# Substitutions in a minibinder against a DUF2591 protein

The target, a DUF2591 domain-containing protein from Gammaproteobacteria: MNVATLEGKQLDYWMYQHACGVLETKVSQAEFESGYAAGKFQFTEDKALLVDLMENYTINVQRLAGEWLASTSGHSYYADTPLVACIRLVVALTFGNTVKED

The starting minibinder, 87 residues long: MTMTDKELSELIAAFMRVLKANGVPKDVIQDVAAFTMKSAHEGGIDLSELIRLMRSDGVPESVIDQIVQAKRDLGFTDDYVEYVPDQ

Predicted starting complex, target first:
């Protein structure tokens, strides 16, 4: 599955896995599902996260052709919002441009 | 021939507009934009390599011709264009 097409809950799950790696905690799909139902791990809806991602990963964000392009060190991802573009970029930097289905 | 950060952004935007207008799939548009950005950050953009990528992703020749023309319209007529990042 191409990271370029990940959105919503699918993208949130891969971002959760990235976060687990940073925090050195185990990935648990059950924890994600339970937390997500309770309103946690909705990274693609967390607008405050945008600035943190830009700062922590040195991401430039620019408006191009009606889209948003997130880039760092020559790697880039675009989306219809700057937050989704940044999250796709972070997920791809961690897991590559394609990921296992769910 | 050289391009600045602003000119690179304008080039990528032009490519994305052409590809979107021709109904090119989102993941192919991503490949073209990402390749252009990466190529620039590796030194510069080689037109023959960009064309090879688009052919490999199944972009029709008529659309590739439009991409080449968009690059020329922005003034980047050389086959290789060096990228010089802002300091």

The site centres on target strands carrying Gln62, Leu64, Glu67, Leu69, Ser76 and Tyr78, bordered by loop residues Ala65, Ser73 and Gly74. The binder meets it with helices 1 and 2.

All structures and outcomes here are predictions from a model, with no experimental test behind them. Substitutions are always in the binder, and each trial is compared with the reference, the best design so far.

## Trial 1

Lys20 forms a salt bridge with target Glu67 and hydrogen-bonds to the target's Ala65 backbone, while Ala34 grazes target Gly74 and Ser76. What happens with arginine in place of Lys20 and lysine in place of Ala34?

The variant is a much poorer predicted binder, with no reliable placement on the target. Arginine keeps the charge, so its different shape or the added bulk at position 34 may be responsible.

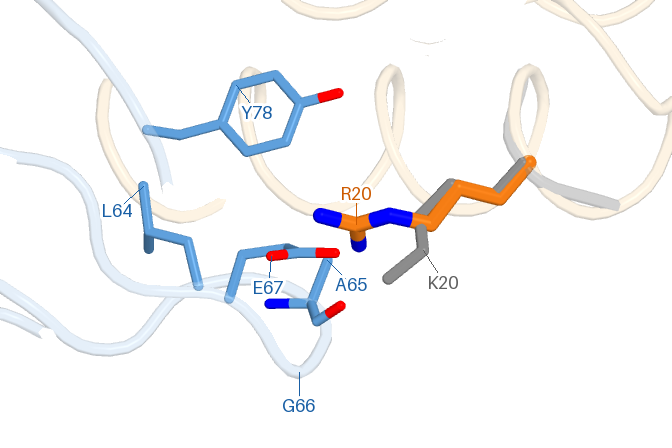
Arginine (orange) in place of Lys20 (gray), overlaid on the reference pose near target Ala65 and Glu67 (blue). Throughout, dashed lines are the polar contacts of just the one model drawn; only those that persist from model to model count as bonds in the text.

## Trial 2

Met16 rests against target Glu67 and Tyr78, Lys26 packs against and hydrogen-bonds to that tyrosine, and His41 lies on target Ser73 and Gly74. How do valine, arginine and isoleucine fare in their respective places?

By the model, binding becomes far less likely, and no dependable pose emerges. Valine and isoleucine branch near the backbone, which could cost both reach and helix stability.

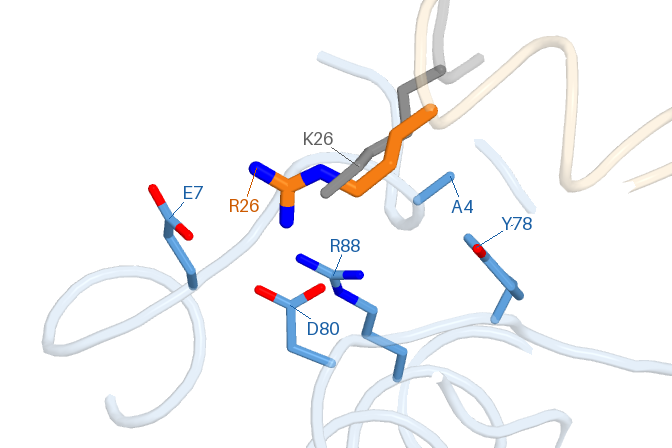
Arginine in place of Lys26, near target Tyr78 and Arg88.

## Trial 3

Lys20 pairs with target Glu67, whereas Lys26 sits on target Tyr78 near the target's positively charged Arg88. What follows from serine in place of Lys20 and tyrosine in place of Lys26?

The modelled interaction gets much weaker, leaving the binder's position uncertain. Serine cannot form the salt bridge, a loss that may outweigh any relief of repulsion.

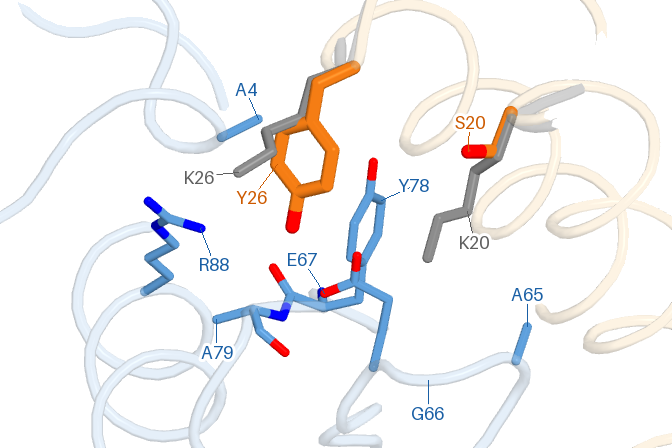
Tyrosine in place of Lys26 and serine in place of Lys20, overlaid on the reference pose near target Glu67 and Tyr78.

## Trial 4

Ile12 and Ala13 both contact target Leu64, and Lys20 bridges to target Glu67. What if they become tryptophan, methionine and leucine, respectively?

A far poorer predicted binder results, without a trustworthy pose. The larger side chains may crowd target Leu64, and leucine offers no charge to the glutamate.

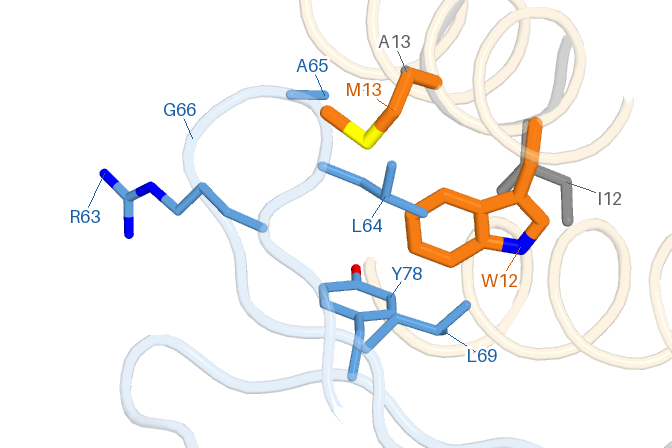
Methionine in place of Ala13 and tryptophan in place of Ile12, overlaid on the reference pose near target Leu64.

## Trial 5

Gln30 nestles against target Ala4, Tyr77 and Tyr78 and hydrogen-bonds to the target backbone at Ser76 and Tyr78. Ala33 brushes target Ser76. What do phenylalanine in place of Gln30 and arginine in place of Ala33 do?

They make binding much less likely, by the model, and the pose is unresolved. Phenylalanine cannot reproduce the amide's hydrogen bonds, and arginine may lack room.

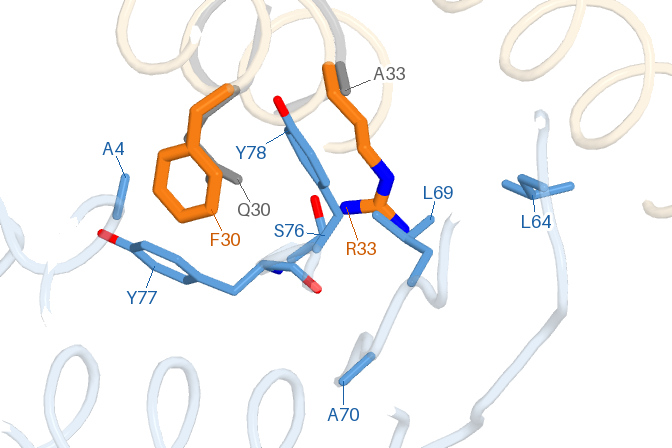
Phenylalanine in place of Gln30 and arginine in place of Ala33, overlaid on the reference pose near target Ser76 and Tyr78.

## Trial 6

Ala34 lightly touches target Gly74 and Ser76, while Arg52 in helix 3 has no lasting target contact. What comes of serine in place of Ala34 and glutamate in place of Arg52?

This is a poorer predicted binder. Ser34 keeps the same faint contacts, Glu52 gains none, and binder Lys26 is no longer close to target Arg88. These contacts do not explain the decline.

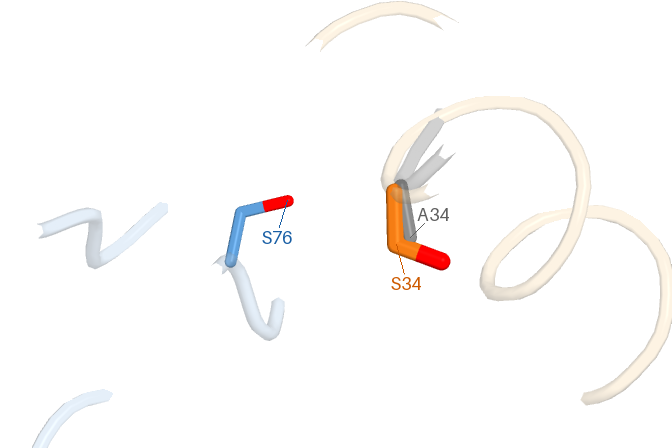
Serine in place of Ala34, beside target Ser76.

## Trial 7

Lys20 engages target Ala65 and Glu67, and Ile29 leans on target Tyr78. How does the design respond to alanine in place of Lys20 and valine in place of Ile29?

The modelled interaction weakens sharply, with no settled pose. Shortening both side chains probably sacrifices the salt bridge along with some packing against the aromatic ring.

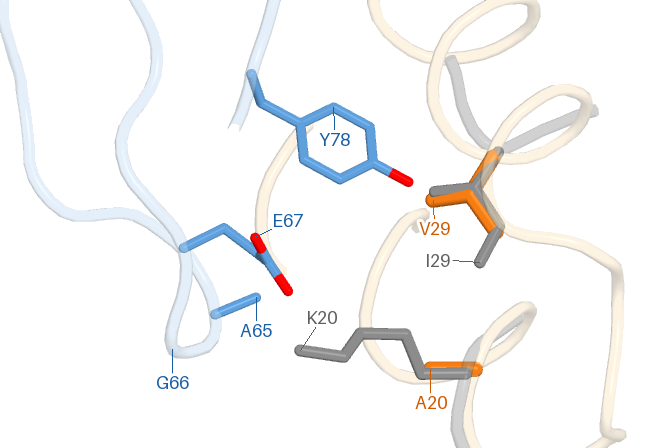
Alanine in place of Lys20 and valine in place of Ile29, near target Glu67 and Tyr78.

## Trial 8

Ile12 contacts target Leu64, and Lys38 shares a backbone-to-backbone hydrogen bond with target Gly74. What about methionine in place of Ile12 and leucine in place of Lys38?

The design is much less likely to bind, by the model. Met12 still meets Leu64, and Leu38 touches Gly74 without the hydrogen bond. Binder Met37 gains target Leu69, but binder Ala13 and Arg17 lose target Leu64 and Ala65, suggesting that helix 1 sits less snugly.

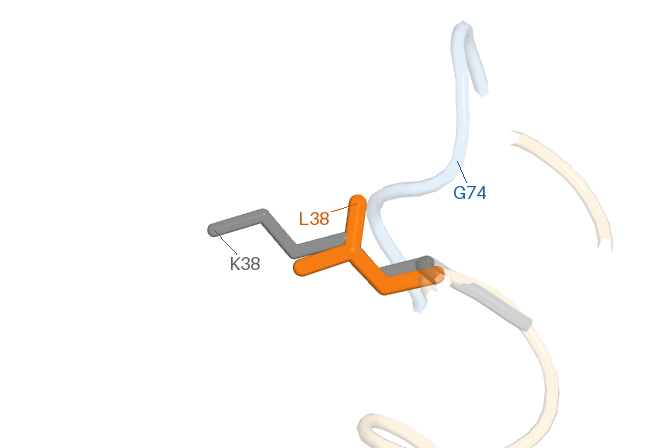
Leucine in place of Lys38, beside target Gly74.

## Trial 9

Ala34 skims target Gly74 and Ser76, His41 covers target Ser73 and Gly74, and the binder's loop residue Tyr83 has no regular target partner. What if serine, glutamate and phenylalanine take their respective places?

The result is a much poorer predicted binder that cannot be placed reliably. Losing the histidine ring against the target loop is a plausible cause, though it is not isolated here.

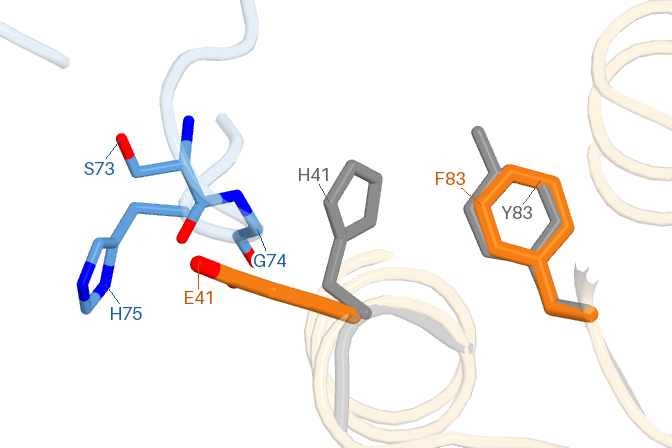
Glutamate in place of His41 and phenylalanine in place of Tyr83, overlaid on the reference pose with target Ser73 and Gly74.

## Trial 10

Neither Ser48 in helix 3 nor Gln66 in helix 4 consistently touches the target. What is the effect of aspartate in place of Ser48 and glutamate in place of Gln66?

The modelled interaction gets stronger, and both substitutions enter the reference. Neither new residue makes a persistent target contact, though binder Lys26 is no longer near target Arg88. The added negative charge may help indirectly, through the fold or overall electrostatics.

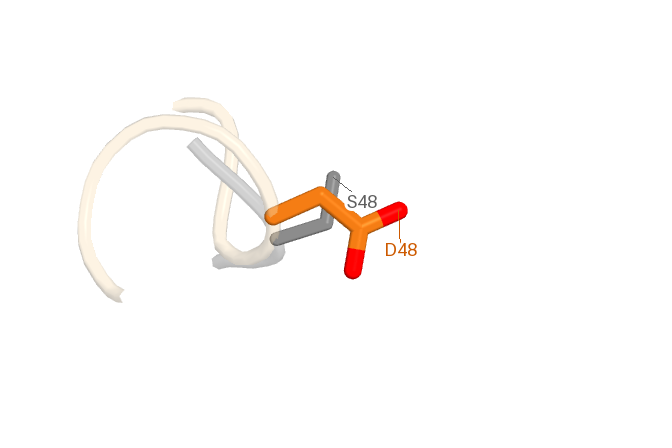
Aspartate in place of Ser48, with no target residue close enough to draw.

## Trial 11

Lys6 in helix 1 lacks a stable target contact, and Ala34 just reaches target Gly74 and Ser76. How do glutamate in place of Lys6 and serine in place of Ala34 fare?

Binding is far less likely, by the model. Contacts at both positions are unchanged, but binder Met37 loses its packing against target Ser76. That may contribute, although it hardly explains so large a drop.

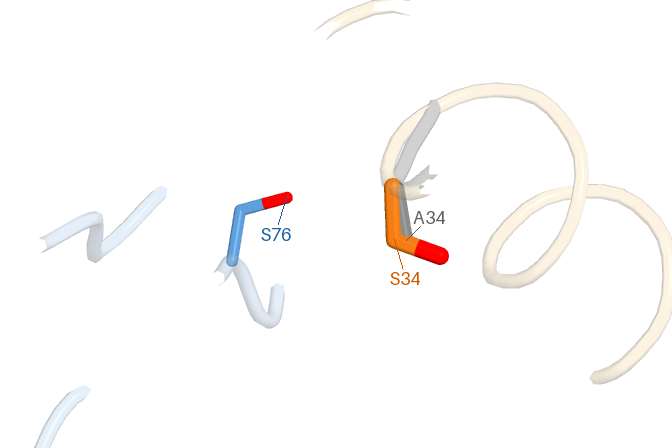
Serine in place of Ala34, next to target Ser76.

## Trial 12

The Lys38 backbone hydrogen-bonds to target Gly74, and His41 rests on target Ser73 and Gly74. What happens with isoleucine in place of Lys38 and leucine in place of His41?

The pair gives a far poorer predicted binder with no convincing pose. This target loop offers mainly backbone and a hydroxyl, which may suit purely hydrophobic side chains badly.

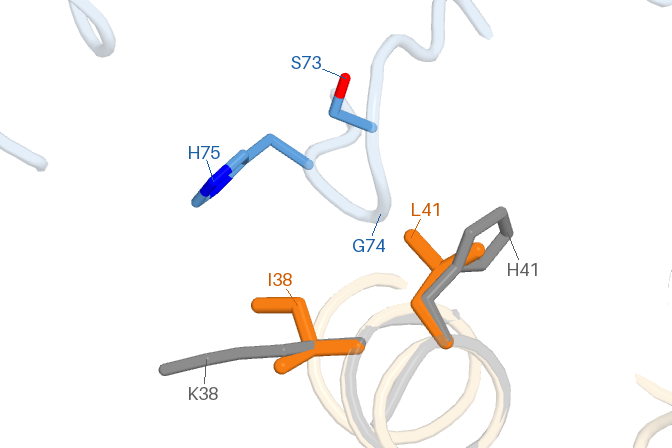
Isoleucine in place of Lys38 and leucine in place of His41, overlaid on the reference pose near target Ser73 and Gly74.

## Trial 13

Ile12 meets target Leu64, Ala33 grazes target Ser76, and Ala34 brushes target Gly74 and Ser76. What do leucine, valine and serine bring in their respective places?

The variant is a better predicted binder and becomes the reference. Leu12 keeps the Leu64 contact, Val33 lightly touches target Leu69 and Ser76, and Ser34 hydrogen-bonds to the Ser76 backbone. Elsewhere in the binder, Asp27 adds packing against target Asn2, Met37 loses target Gly74, and Lys26 again nears target Arg88.

A closer hydrophobic fit may help. Ser34 also appears in the poorer variants of trials 6, 9 and 11, so it cannot simply take the credit.

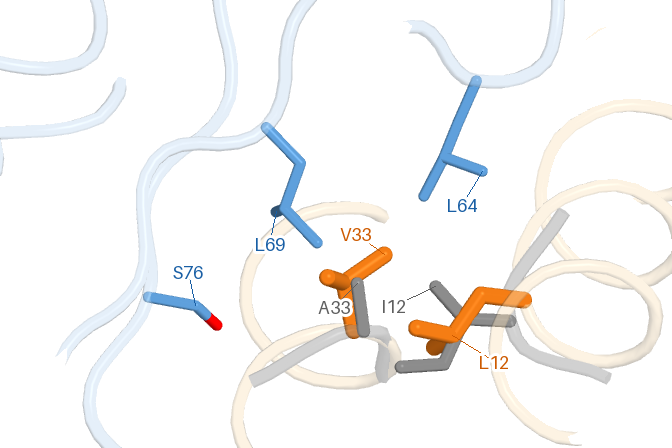
Leucine in place of Ile12 and valine in place of Ala33, near target Leu64, Leu69 and Ser76.

## Trial 14

Target Tyr78 hydrogen-bonds with the backbone of binder Lys26 and lies against binder Ile29. What follows from isoleucine in place of Lys26 and tryptophan in place of Ile29?

The modelled interaction becomes far weaker, and the binder has no clear placement. Tryptophan may be too large to fit beside the tyrosine.

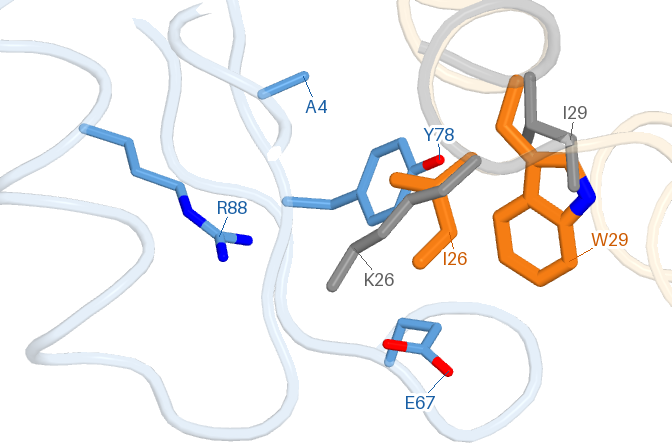
Isoleucine in place of Lys26 and tryptophan in place of Ile29, near target Tyr78 and Arg88.

## Trial 15

Thr36 in helix 2 and Lys71 in helix 4 make no sustained target contact. What comes of valine in place of Thr36 and arginine in place of Lys71?

By the model, this design is more likely to bind, so both substitutions carry forward. Neither engages the target steadily, and binder Ser34 loses its hydrogen bond to target Ser76. The contacts leave the gain unexplained, though valine might improve the binder's internal packing.

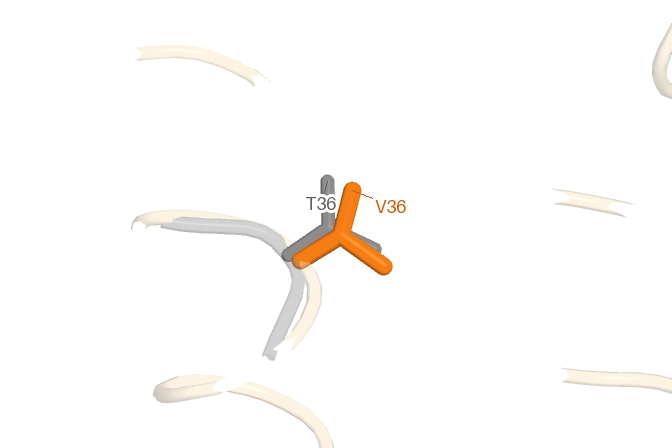
Valine in place of Thr36, with no target residue near enough to show.

## Trial 16

Met37 now lies against target Leu69 and Ser76, while Lys38 only skims target Gly74. How does the design respond to arginine in place of Met37 and glutamine in place of Lys38?

It becomes a much poorer predicted binder. Arg37 keeps Leu69 but loses Ser76, and Gln38 grazes target Gly74 and His75. Putting a charge against the target's leucine is probably costly.

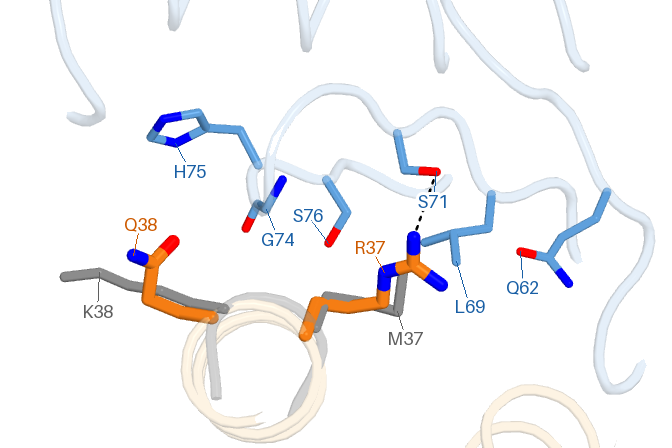
Arginine in place of Met37 and glutamine in place of Lys38, near target Leu69, Gly74 and Ser76.

## Trial 17

Lys20 bonds with target Ala65 and Glu67, Lys26 sits near target Arg88, and Ile29 contacts target Tyr78. What if methionine, threonine and leucine take their respective places?

The modelled interaction gets much weaker. Met20 still touches Glu67 but forms neither the salt bridge nor the Ala65 hydrogen bond. Thr26 meets target Thr5 and hydrogen-bonds through its backbone to Tyr78, against which Leu29 also packs. The lost polar contacts at position 20 seem the likeliest cause.

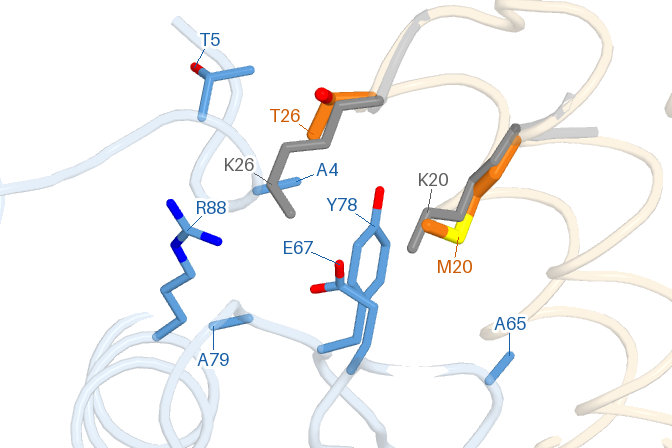
Threonine in place of Lys26 and methionine in place of Lys20, near target Thr5, Glu67 and Tyr78.

## Trial 18

Ser34 brushes target Ser76, and His41 lies on target Ser73 and Gly74. What is the effect of asparagine in place of Ser34 and tyrosine in place of His41?

The model makes binding far less likely. Yet Asn34 hydrogen-bonds to the Ser76 backbone, Tyr41 keeps the loop contacts, and binder Lys26 gains packing against target Tyr78. The contacts do not account for this result.

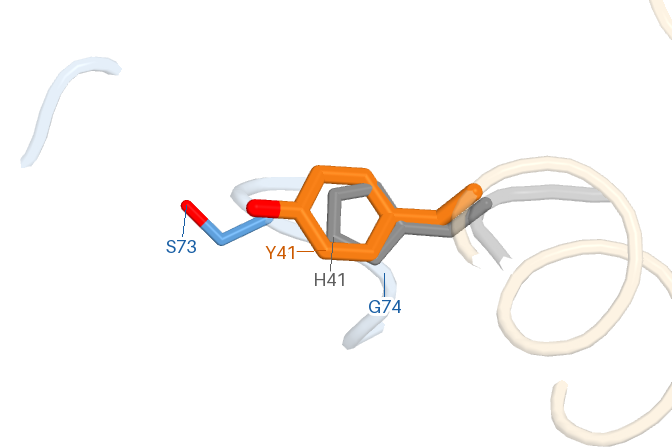
Tyrosine in place of His41, beside target Ser73 and Gly74.

## What the target wants from a binder

The best design comes from trial 15: MTMTDKELSELLAAFMRVLKANGVPKDVIQDVVSFVMKSAHEGGIDLDELIRLMRSDGVPESVIDEIVQARRDLGFTDDYVEYVPDQ

It carries Asp48 and Glu66 from trial 10, Leu12, Val33 and Ser34 from trial 13, and Val36 and Arg71 from trial 15. It is a far better predicted binder than the starting design.

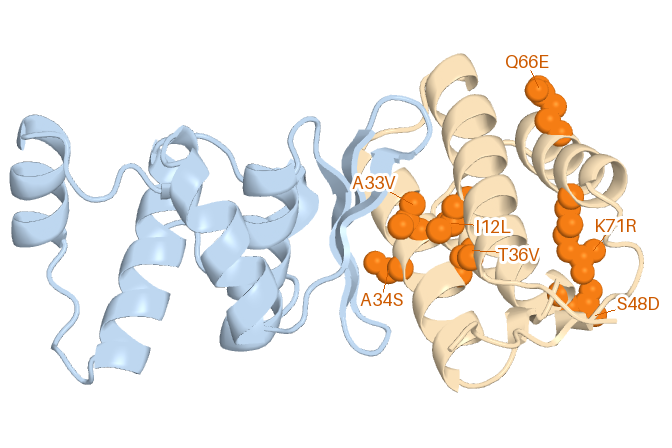
The final complex, with the target pale blue, the binder pale orange and side chains that differ from the start as orange spheres.

The predictions favor medium-sized hydrophobic side chains over the target strands: binder Leu12 on target Leu64, binder Met16 and Ile29 on target Tyr78, and binder Met37 on target Leu69 and Ser76. Around these, they favor polar binder residues: Lys20 for target Glu67 and Ala65, Gln30 for the target backbone at Ser76 and Tyr78, and His41 for the target's Ser73 and Gly74. Binder Ser9 and Asp27, never varied, hydrogen-bond to target Gln62 and Asn2, respectively.

Predicted gains come with modest changes at the interface and with some substitutions away from it. The model disfavors variants that replace Lys20, Lys26, Ile29, Lys38 or His41, introduce large aromatics at positions 12 or 30, or put long positive side chains at 33, 34 or 37. Because every trial combines substitutions, each of these single-position preferences remains an inference.